# Reshaping a nanobody against a Poribacteria VOC domain protein

A tyrosine projecting from a helix marks this site on a VOC domain-containing protein from a Poribacteria bacterium. Nearby lie a largely hydrophobic strand and several acidic side chains.

Target sequence: MEASLWNIGIKVEDLDAEISFFEELGGKLLSRGSRIREDGDHPHALLEFGGTRLFLTPKPVFQDALDHLLMPGLTHAVFEVDDLDEAYQRLTALGTEVLLAPVEISTDFGSRRISFYRSPNGLVFEVMQILESKV

Starting nanobody: QVQLVESGGGLVQAEGSLRLSCLVSGDYFIYNPLGWYRQAPGKQREFVARINTLGRTKYADSVRGRFTISKDNSKKTLYLQMGSLQPEDTAVYYCRLYSYDGYWGQGTQVTVSS

Folding the sequences together gives this model.
């Protein structure tokens, strides 16, 4: 399975403050949006900094599938693959827990298929397939 | 599209039992975690139980030992076996599919009389 790191996920307490902090360090805001959900708005930002992308949100989408509350900080790595269905089949054959099964989403920075997993050893990670990029 | 339909609620005396069912239409039943939540009048919806994609379960402290979550993949049905029911268990019970969009059933009323 060939994969490349696309971004790092980060839980933040104050999204605006964290965006401003990284912009002062020379980070570039690539995109900003919010997903409306039943429990309210789930805002997010995508930044470019340090040779990679940082995805910031106060409400990670996979939080409710975990047995513990995520603290502010790094939450997961996000790996891009060419074929998410093949990746899903391989991961499940290895006994990997699925936190969120593959689903197509549209975001302010493009469309993609995303999925979230926990390894047998406890590592949370996302695997996704880009369908259309706007950034 | 995914629909979740709860059934099995009703009126029961304290110390009684009920079994709730949630029929899940669509393709996501096997591939996502599933759970039960409940909402009493005037309170926020609260977690009751979850079963993950590997079959492992978690329960709220208030129901541990009294409730059992299970699923039947061939019937695409999630269950909640509730025993030793108490008046504080009175609520509308919702099933949940843990997906990106977060699908919920419309709820089934459970009323426990003293």
């Amino acid at each position: 399975m060939e994969a490349s790191l696309w971004n790092i996920g980060i839980k933040v307490e104050d999204l605006d403050a964290e965006i401003s902090f990284f912009e002062e360090l020379g980070g570039k805001l690539l995109s900003r949006g919010s997903r409306i959900r039943e429990d309210g708005d789930h805002p997010h930002a995508l930044l470019e900094f340090g040779g990679t992308r940082l995805f910031l949100t106060p409400k990670p989408v996979f939080q409710d599938a975990l047995d513990h509350l995520l603290m502010p900080g790094l939450t997961h790595a996000v790996f891009e693959v060419d074929d998410l269905d093949e990746a899903y089949q391989r991961l499940t054959a290895l006994g990997t827990e699925v936190l969120l099964a593959p689903v197509e989403i549209s975001t302010d920075f493009g469309s993609r298929r995303i999925s979230f997993y926990r390894s047998p050893n406890g590592l949370v990670f996302e695997v996704m397939q880009i369908l259309e990029s706007k950034v | 599209q995914v629909q979740l339909v709860e059934s099995g609620g009703g009126l029961v005396q304290a110390e009684g039992s009920l079994r709730l069912s949630c029929l899940v239409s669509g393709d996501y039943f096997i591939y996502n975690p599933l759970g039960w939540y409940r909402q009493a009048p005037g309170k926020q919806r609260e977690f009751v139980a979850r079963i993950n994609t590997l079959g492992r379960t978690k329960y709220a402290d208030s129901v541990r030992g009294r409730f059992t979550i299970s699923k039947d993949n061939s019937k695409k049905t999630l269950y909640l076996q509730m025993g030793s029911l108490q008046p504080e268990d009175t609520a509308v019970y919702y099933c949940r599919l843990y997906s990106y969009d977060g699908y919920w059933g419309q709820g089934t009323q459970v009323t426990v009389s003293s």

Numbering runs sequentially along each chain, without an antibody scheme. Every structure and effect described here came from prediction, and none was confirmed by experiment.

At the start, the nanobody's CDR1 lay against target Tyr88, Leu99 and Ala101, while CDR2 met Glu97, Val98 and the stretch from Asp64 to Asp67. In CDR3, Arg96 paired with target Asp64, and Tyr100 nestled among target Arg35, Val61, Val103, Ile105 and Ile114. All mutations below are in the nanobody.

## Step 1: Lys58 to Leu and Tyr98 to Phe

With these mutations, the design was about as likely to bind as the start, by the model. Leu58 rested on target Asp67 as lysine had, while Phe98 kept target Asp64 but lost Ala65. Neither the lysine's charge nor the tyrosine's hydroxyl seemed essential. The starting design stayed.

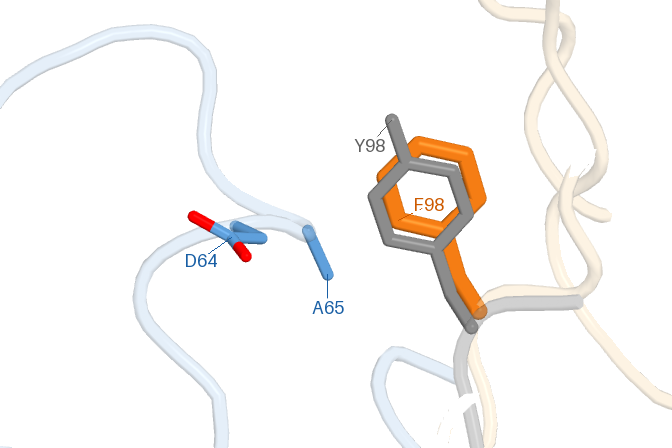
Tyr98 to Phe beside target Asp64 and Ala65, with the old side chain gray, the new one orange and target residues blue. Dashes in these pictures mark polar contacts in a single prediction; a bond that most other predictions lack is treated as absent in the text.

## Step 2: Leu54 to Val

This CDR2 mutation underperformed in silico and was dropped. Leucine had leaned on target Glu97, and with valine the model could not place the nanobody reliably. The shorter side chain may have lacked the reach.

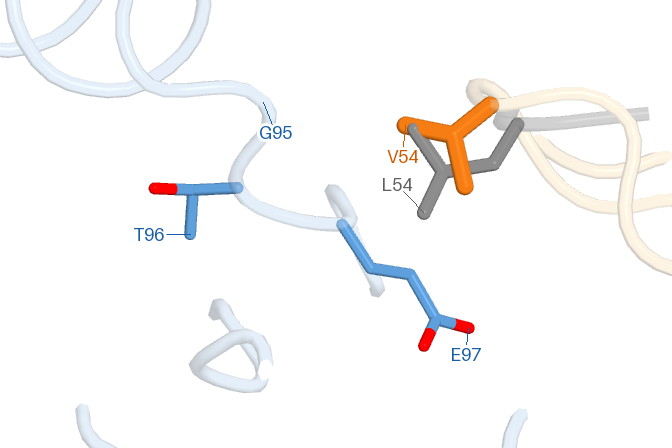
Leu54 to Val near target Gly95, Thr96 and Glu97.

## Step 3: Ile30 to Pro

Proline here was expected to make a stronger binder, and this became the best design so far. Neither residue touched the target consistently, so contacts do not explain the gain. Proline restricts the backbone and may have steadied CDR1.

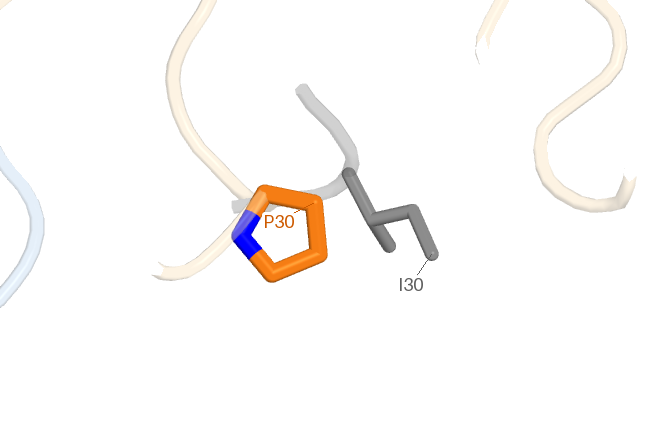
Ile30 to Pro, with no target residue close enough to be drawn.

## Step 4: Thr53 to Asn and Lys58 to His

Together these outperformed the best design so far in silico, and both were kept. Thr53 had hydrogen-bonded to the backbone of target Val98. Asn53 retained that bond, added one to the Thr96 backbone and also lay against Glu97, while His58 stayed on target Asp67.

An amide suits exposed backbone because it can both donate and accept hydrogen bonds, though its share of the gain was not isolated. The pair prevailed despite losing the salt bridge from nanobody Arg50 to target Asp67.

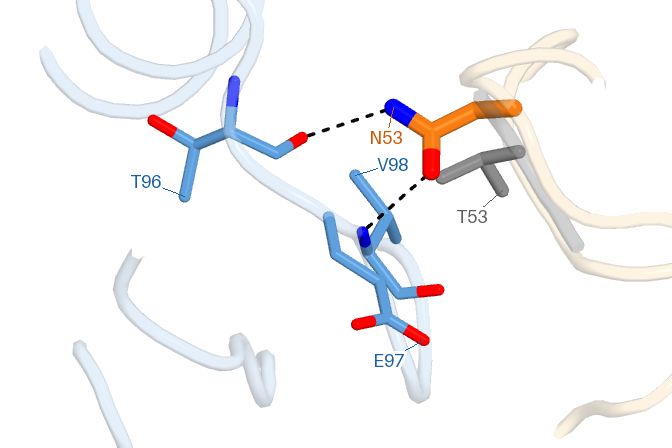
Thr53 to Asn beside target Thr96, Glu97 and Val98.

## Step 5: Pro30 to Ile and Asn53 to Phe

By the model, this variant was far less likely to bind, and it was discarded. No dependable complex emerged. Pro30 had only grazed target Tyr88, but reverting it undid an earlier gain, and a phenyl ring at 53 could not replace the amide's hydrogen bonds. Both may have contributed.

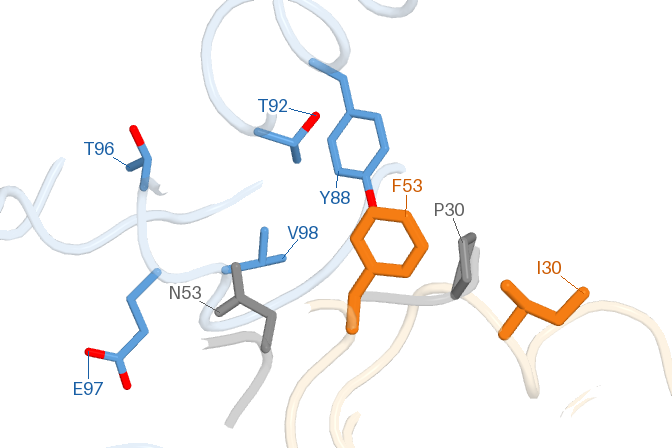
Asn53 to Phe and Pro30 to Ile, with target Tyr88, Thr92, Thr96, Glu97 and Val98.

## Step 6: Tyr98 to Trp

Tryptophan was expected to give a much weaker binder, so tyrosine stayed. The new ring still covered target Asp64 and Ala65 and even gained a hydrogen bond to the Asp64 backbone. Elsewhere, however, nanobody Asn32 lost its bond to the target Ala101 backbone, and Pro33 left target Val98. The larger ring may have shifted the whole nanobody at CDR1's expense.

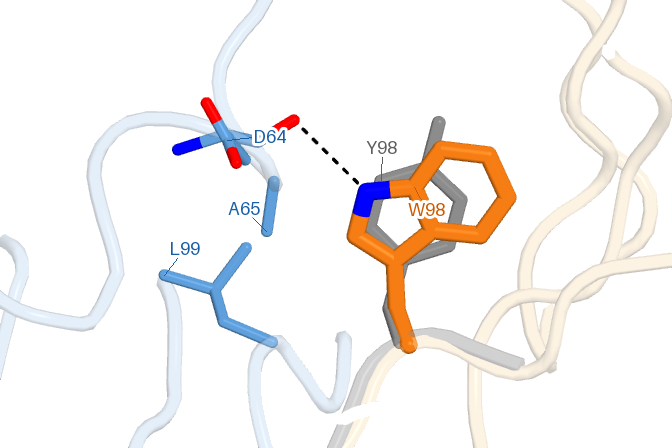
Tyr98 to Trp near target Asp64, Ala65 and Leu99.

## Step 7: Tyr31 to Asn

This mutation made binding more likely, by the model, and was carried forward. Tyr31 had rested on target Tyr88 and Thr92. Asparagine gave up Thr92 but stayed against Tyr88 and hydrogen-bonded to it. A compact polar partner apparently suited the target's tyrosine better than another ring did.

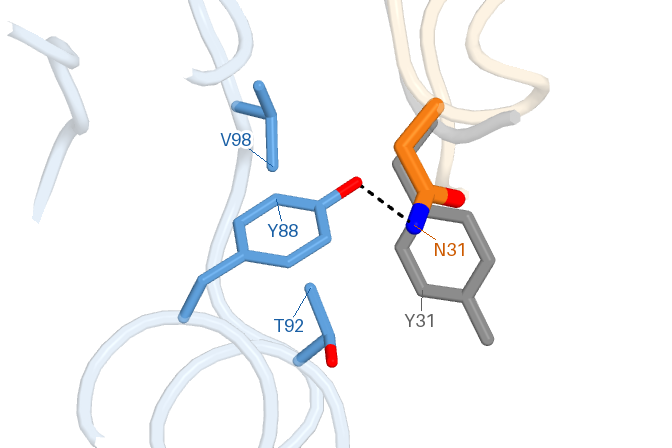
Tyr31 to Asn beside target Tyr88, Thr92 and Val98.

## Step 8: Leu54 to Ala and His58 to Asn

The pair underperformed in silico and was set aside. Leu54 had covered target Gly95, Thr96 and Glu97, whereas alanine only brushed Gly95 and Glu97. Asn58 likewise barely reached target Asp67. Both smaller side chains surrendered packing, which plausibly explained the decline.

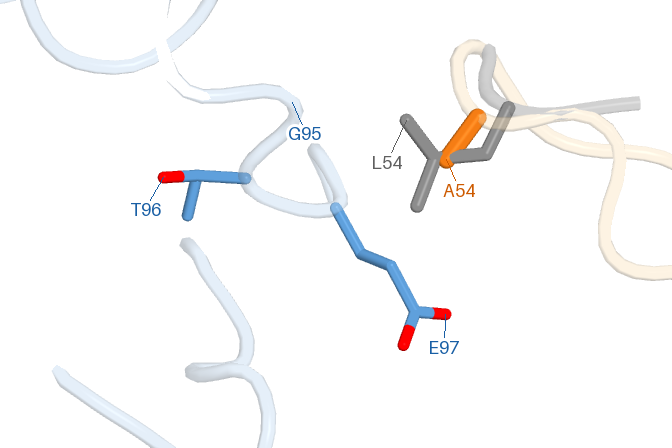
Leu54 to Ala near target Gly95, Thr96 and Glu97.

## Step 9: Phe29 to Ser and Leu54 to Ile

A stronger binder was expected from this combination, which became the best design so far. Position 29 traded packing on target Ala101 for a hydrogen bond to Tyr88. Ile54 kept leucine's bulk and its contact with target Gly95 and Glu97, though not Thr96. Nanobody Arg56 also gained a salt bridge to target Asp67. The credit could not be divided between the mutations.

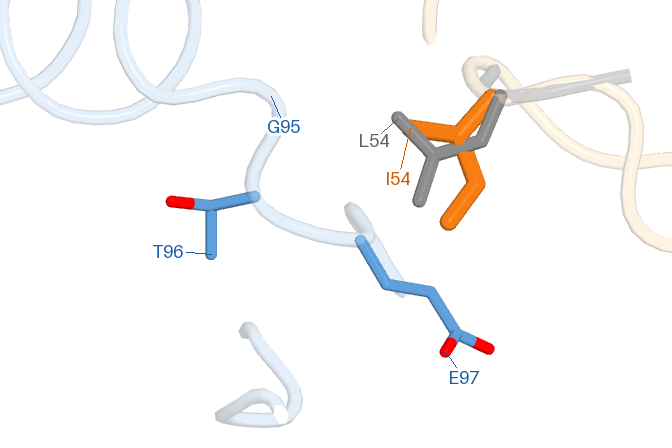
Leu54 to Ile beside target Gly95, Thr96 and Glu97.

## Step 10: Asn31 to Ile and Asn52 to Lys

This design was much less likely to bind, by the model, and was rejected. Asn31 had hydrogen-bonded to target Tyr88 and Asn52 to Glu97, and without them the nanobody found no reliable placement. Isoleucine's side chain cannot form such bonds. Lysine might pair with a glutamate, but was perhaps too long here.

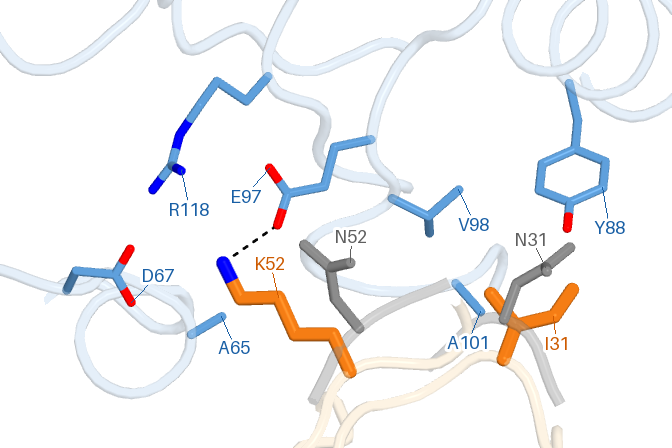
Asn52 to Lys and Asn31 to Ile, with target Ala65, Asp67, Tyr88, Glu97, Val98, Ala101 and Arg118.

## Step 11: Pro33 to Met and Asp101 to Gln

These mutations were expected to weaken binding and were not kept. Met33 added target Ala65 to proline's contact with Leu99, but neighboring Asn32 lost its hold on target Ala101. Gln101 lost the backbone hydrogen bond that aspartate had made to target Arg37. As with Trp98, local gains coincided with a loosened CDR1.

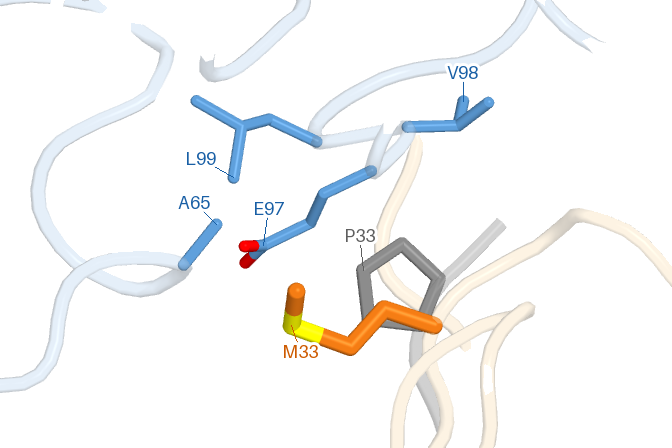
Pro33 to Met near target Ala65, Glu97, Val98 and Leu99.

## Step 12: Asn31 to Asp and Ser99 to Thr

The variant performed about level in silico, leaving the best design so far in place. Asp31 preserved the hydrogen bond to target Tyr88 and the packing on Tyr88 and Val98, suggesting that shape and hydrogen bonding mattered more than charge. Thr99, like serine, only skimmed target Leu100.

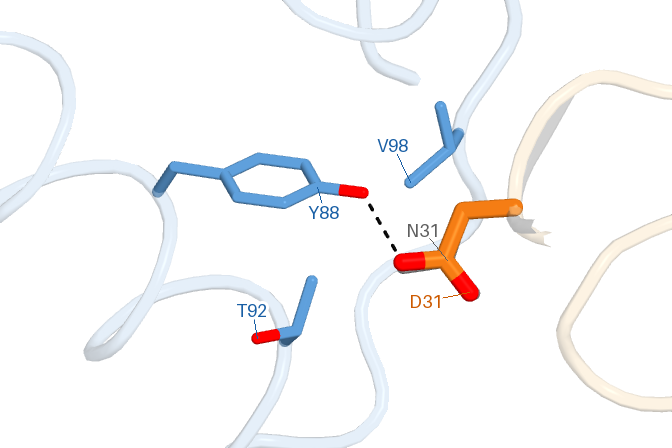
Asn31 to Asp beside target Tyr88, Thr92 and Val98.

## Step 13: Asn53 to Gly and Asp101 to Ser

A far weaker binder was expected, and both mutations were dropped. The model produced no convincing complex. Glycine removed the side chain that had engaged target Thr96 to Val98, while serine removed a negative charge near target Arg37. Either loss could have been responsible.

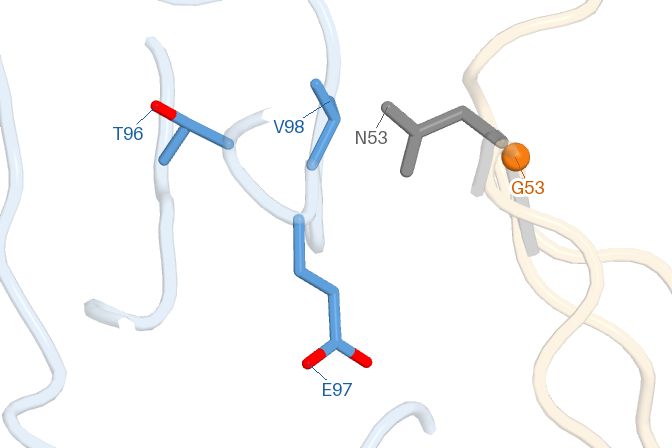
Asn53 to Gly near target Thr96, Glu97 and Val98.

## Step 14: Arg56 to Thr

Predicted binding was essentially unchanged, and arginine was retained. Arg56 had formed salt bridges with target Asp67 and Glu97, whereas threonine made no lasting contact. The arginine had also sat near target Arg118, so repulsion may have offset its attractions.

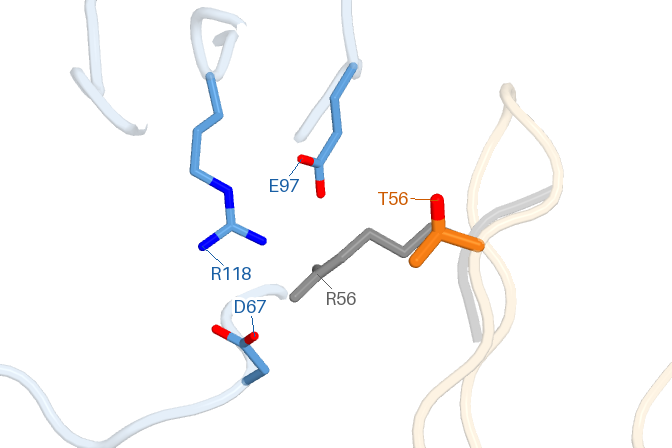
Arg56 to Thr near target Asp67, Glu97 and Arg118.

## Step 15: Asn31 to Val and Arg50 to Asn

This pair underperformed badly in silico and was discarded. Val31 still touched target Tyr88 but lost the hydrogen bond. Arg50 had bonded to the backbone of target Asp64, Ala65 and Leu66 and paired with Asp67, while the shorter, neutral asparagine scarcely reached Asp64 and Ala65. Losing that network probably mattered, although it was not tested alone.

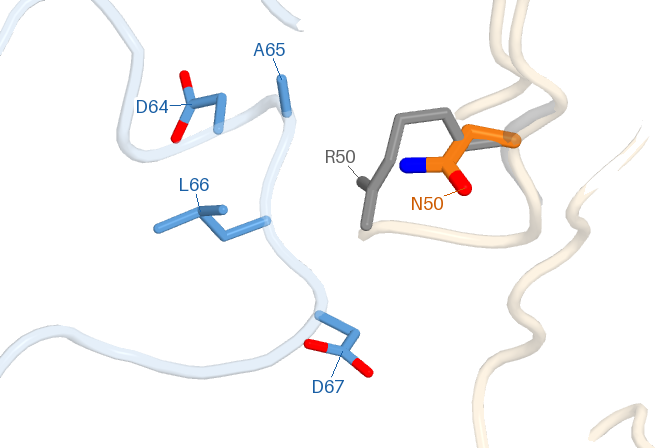
Arg50 to Asn near target Asp64, Ala65, Leu66 and Asp67.

## The final design

The best design overall came from step 9 and carried Ser29, Pro30, Asn31, Asn53, Ile54 and His58. Its interface was confidently modelled, and it was expected to bind far more strongly than the start.

Final nanobody: QVQLVESGGGLVQAEGSLRLSCLVSGDYSPNNPLGWYRQAPGKQREFVARINNIGRTHYADSVRGRFTISKDNSKKTLYLQMGSLQPEDTAVYYCRLYSYDGYWGQGTQVTVSS

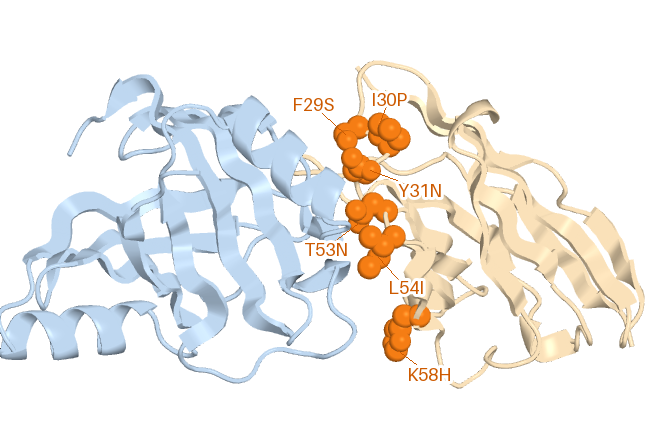
The final complex, with the target pale blue, the nanobody pale orange and side chains that differ from the start as orange spheres.

## What this target wants

The predictions favored small hydrogen-bonding side chains at nanobody positions 29 and 31, facing target Tyr88, with proline at 30. Along target Gly95 to Val98, they favored asparagines at 52 and 53 and leucine or isoleucine at 54. Nanobody Arg50 and Arg96 complemented the acidic stretch from target Asp64 to Asp67, and Tyr100 occupied the mostly hydrophobic patch, though Arg96 and Tyr100 were never varied.

Arg56 appeared dispensable, and position 58 accepted several side chains that reached target Asp67. The predictions argued against tryptophan at 98, shortening residue 54, and combinations that stripped hydrogen bonds from positions 31, 50, 52 or 53. Extra contacts were best avoided when they came at the cost of nanobody Asn32's bond to the target Ala101 backbone.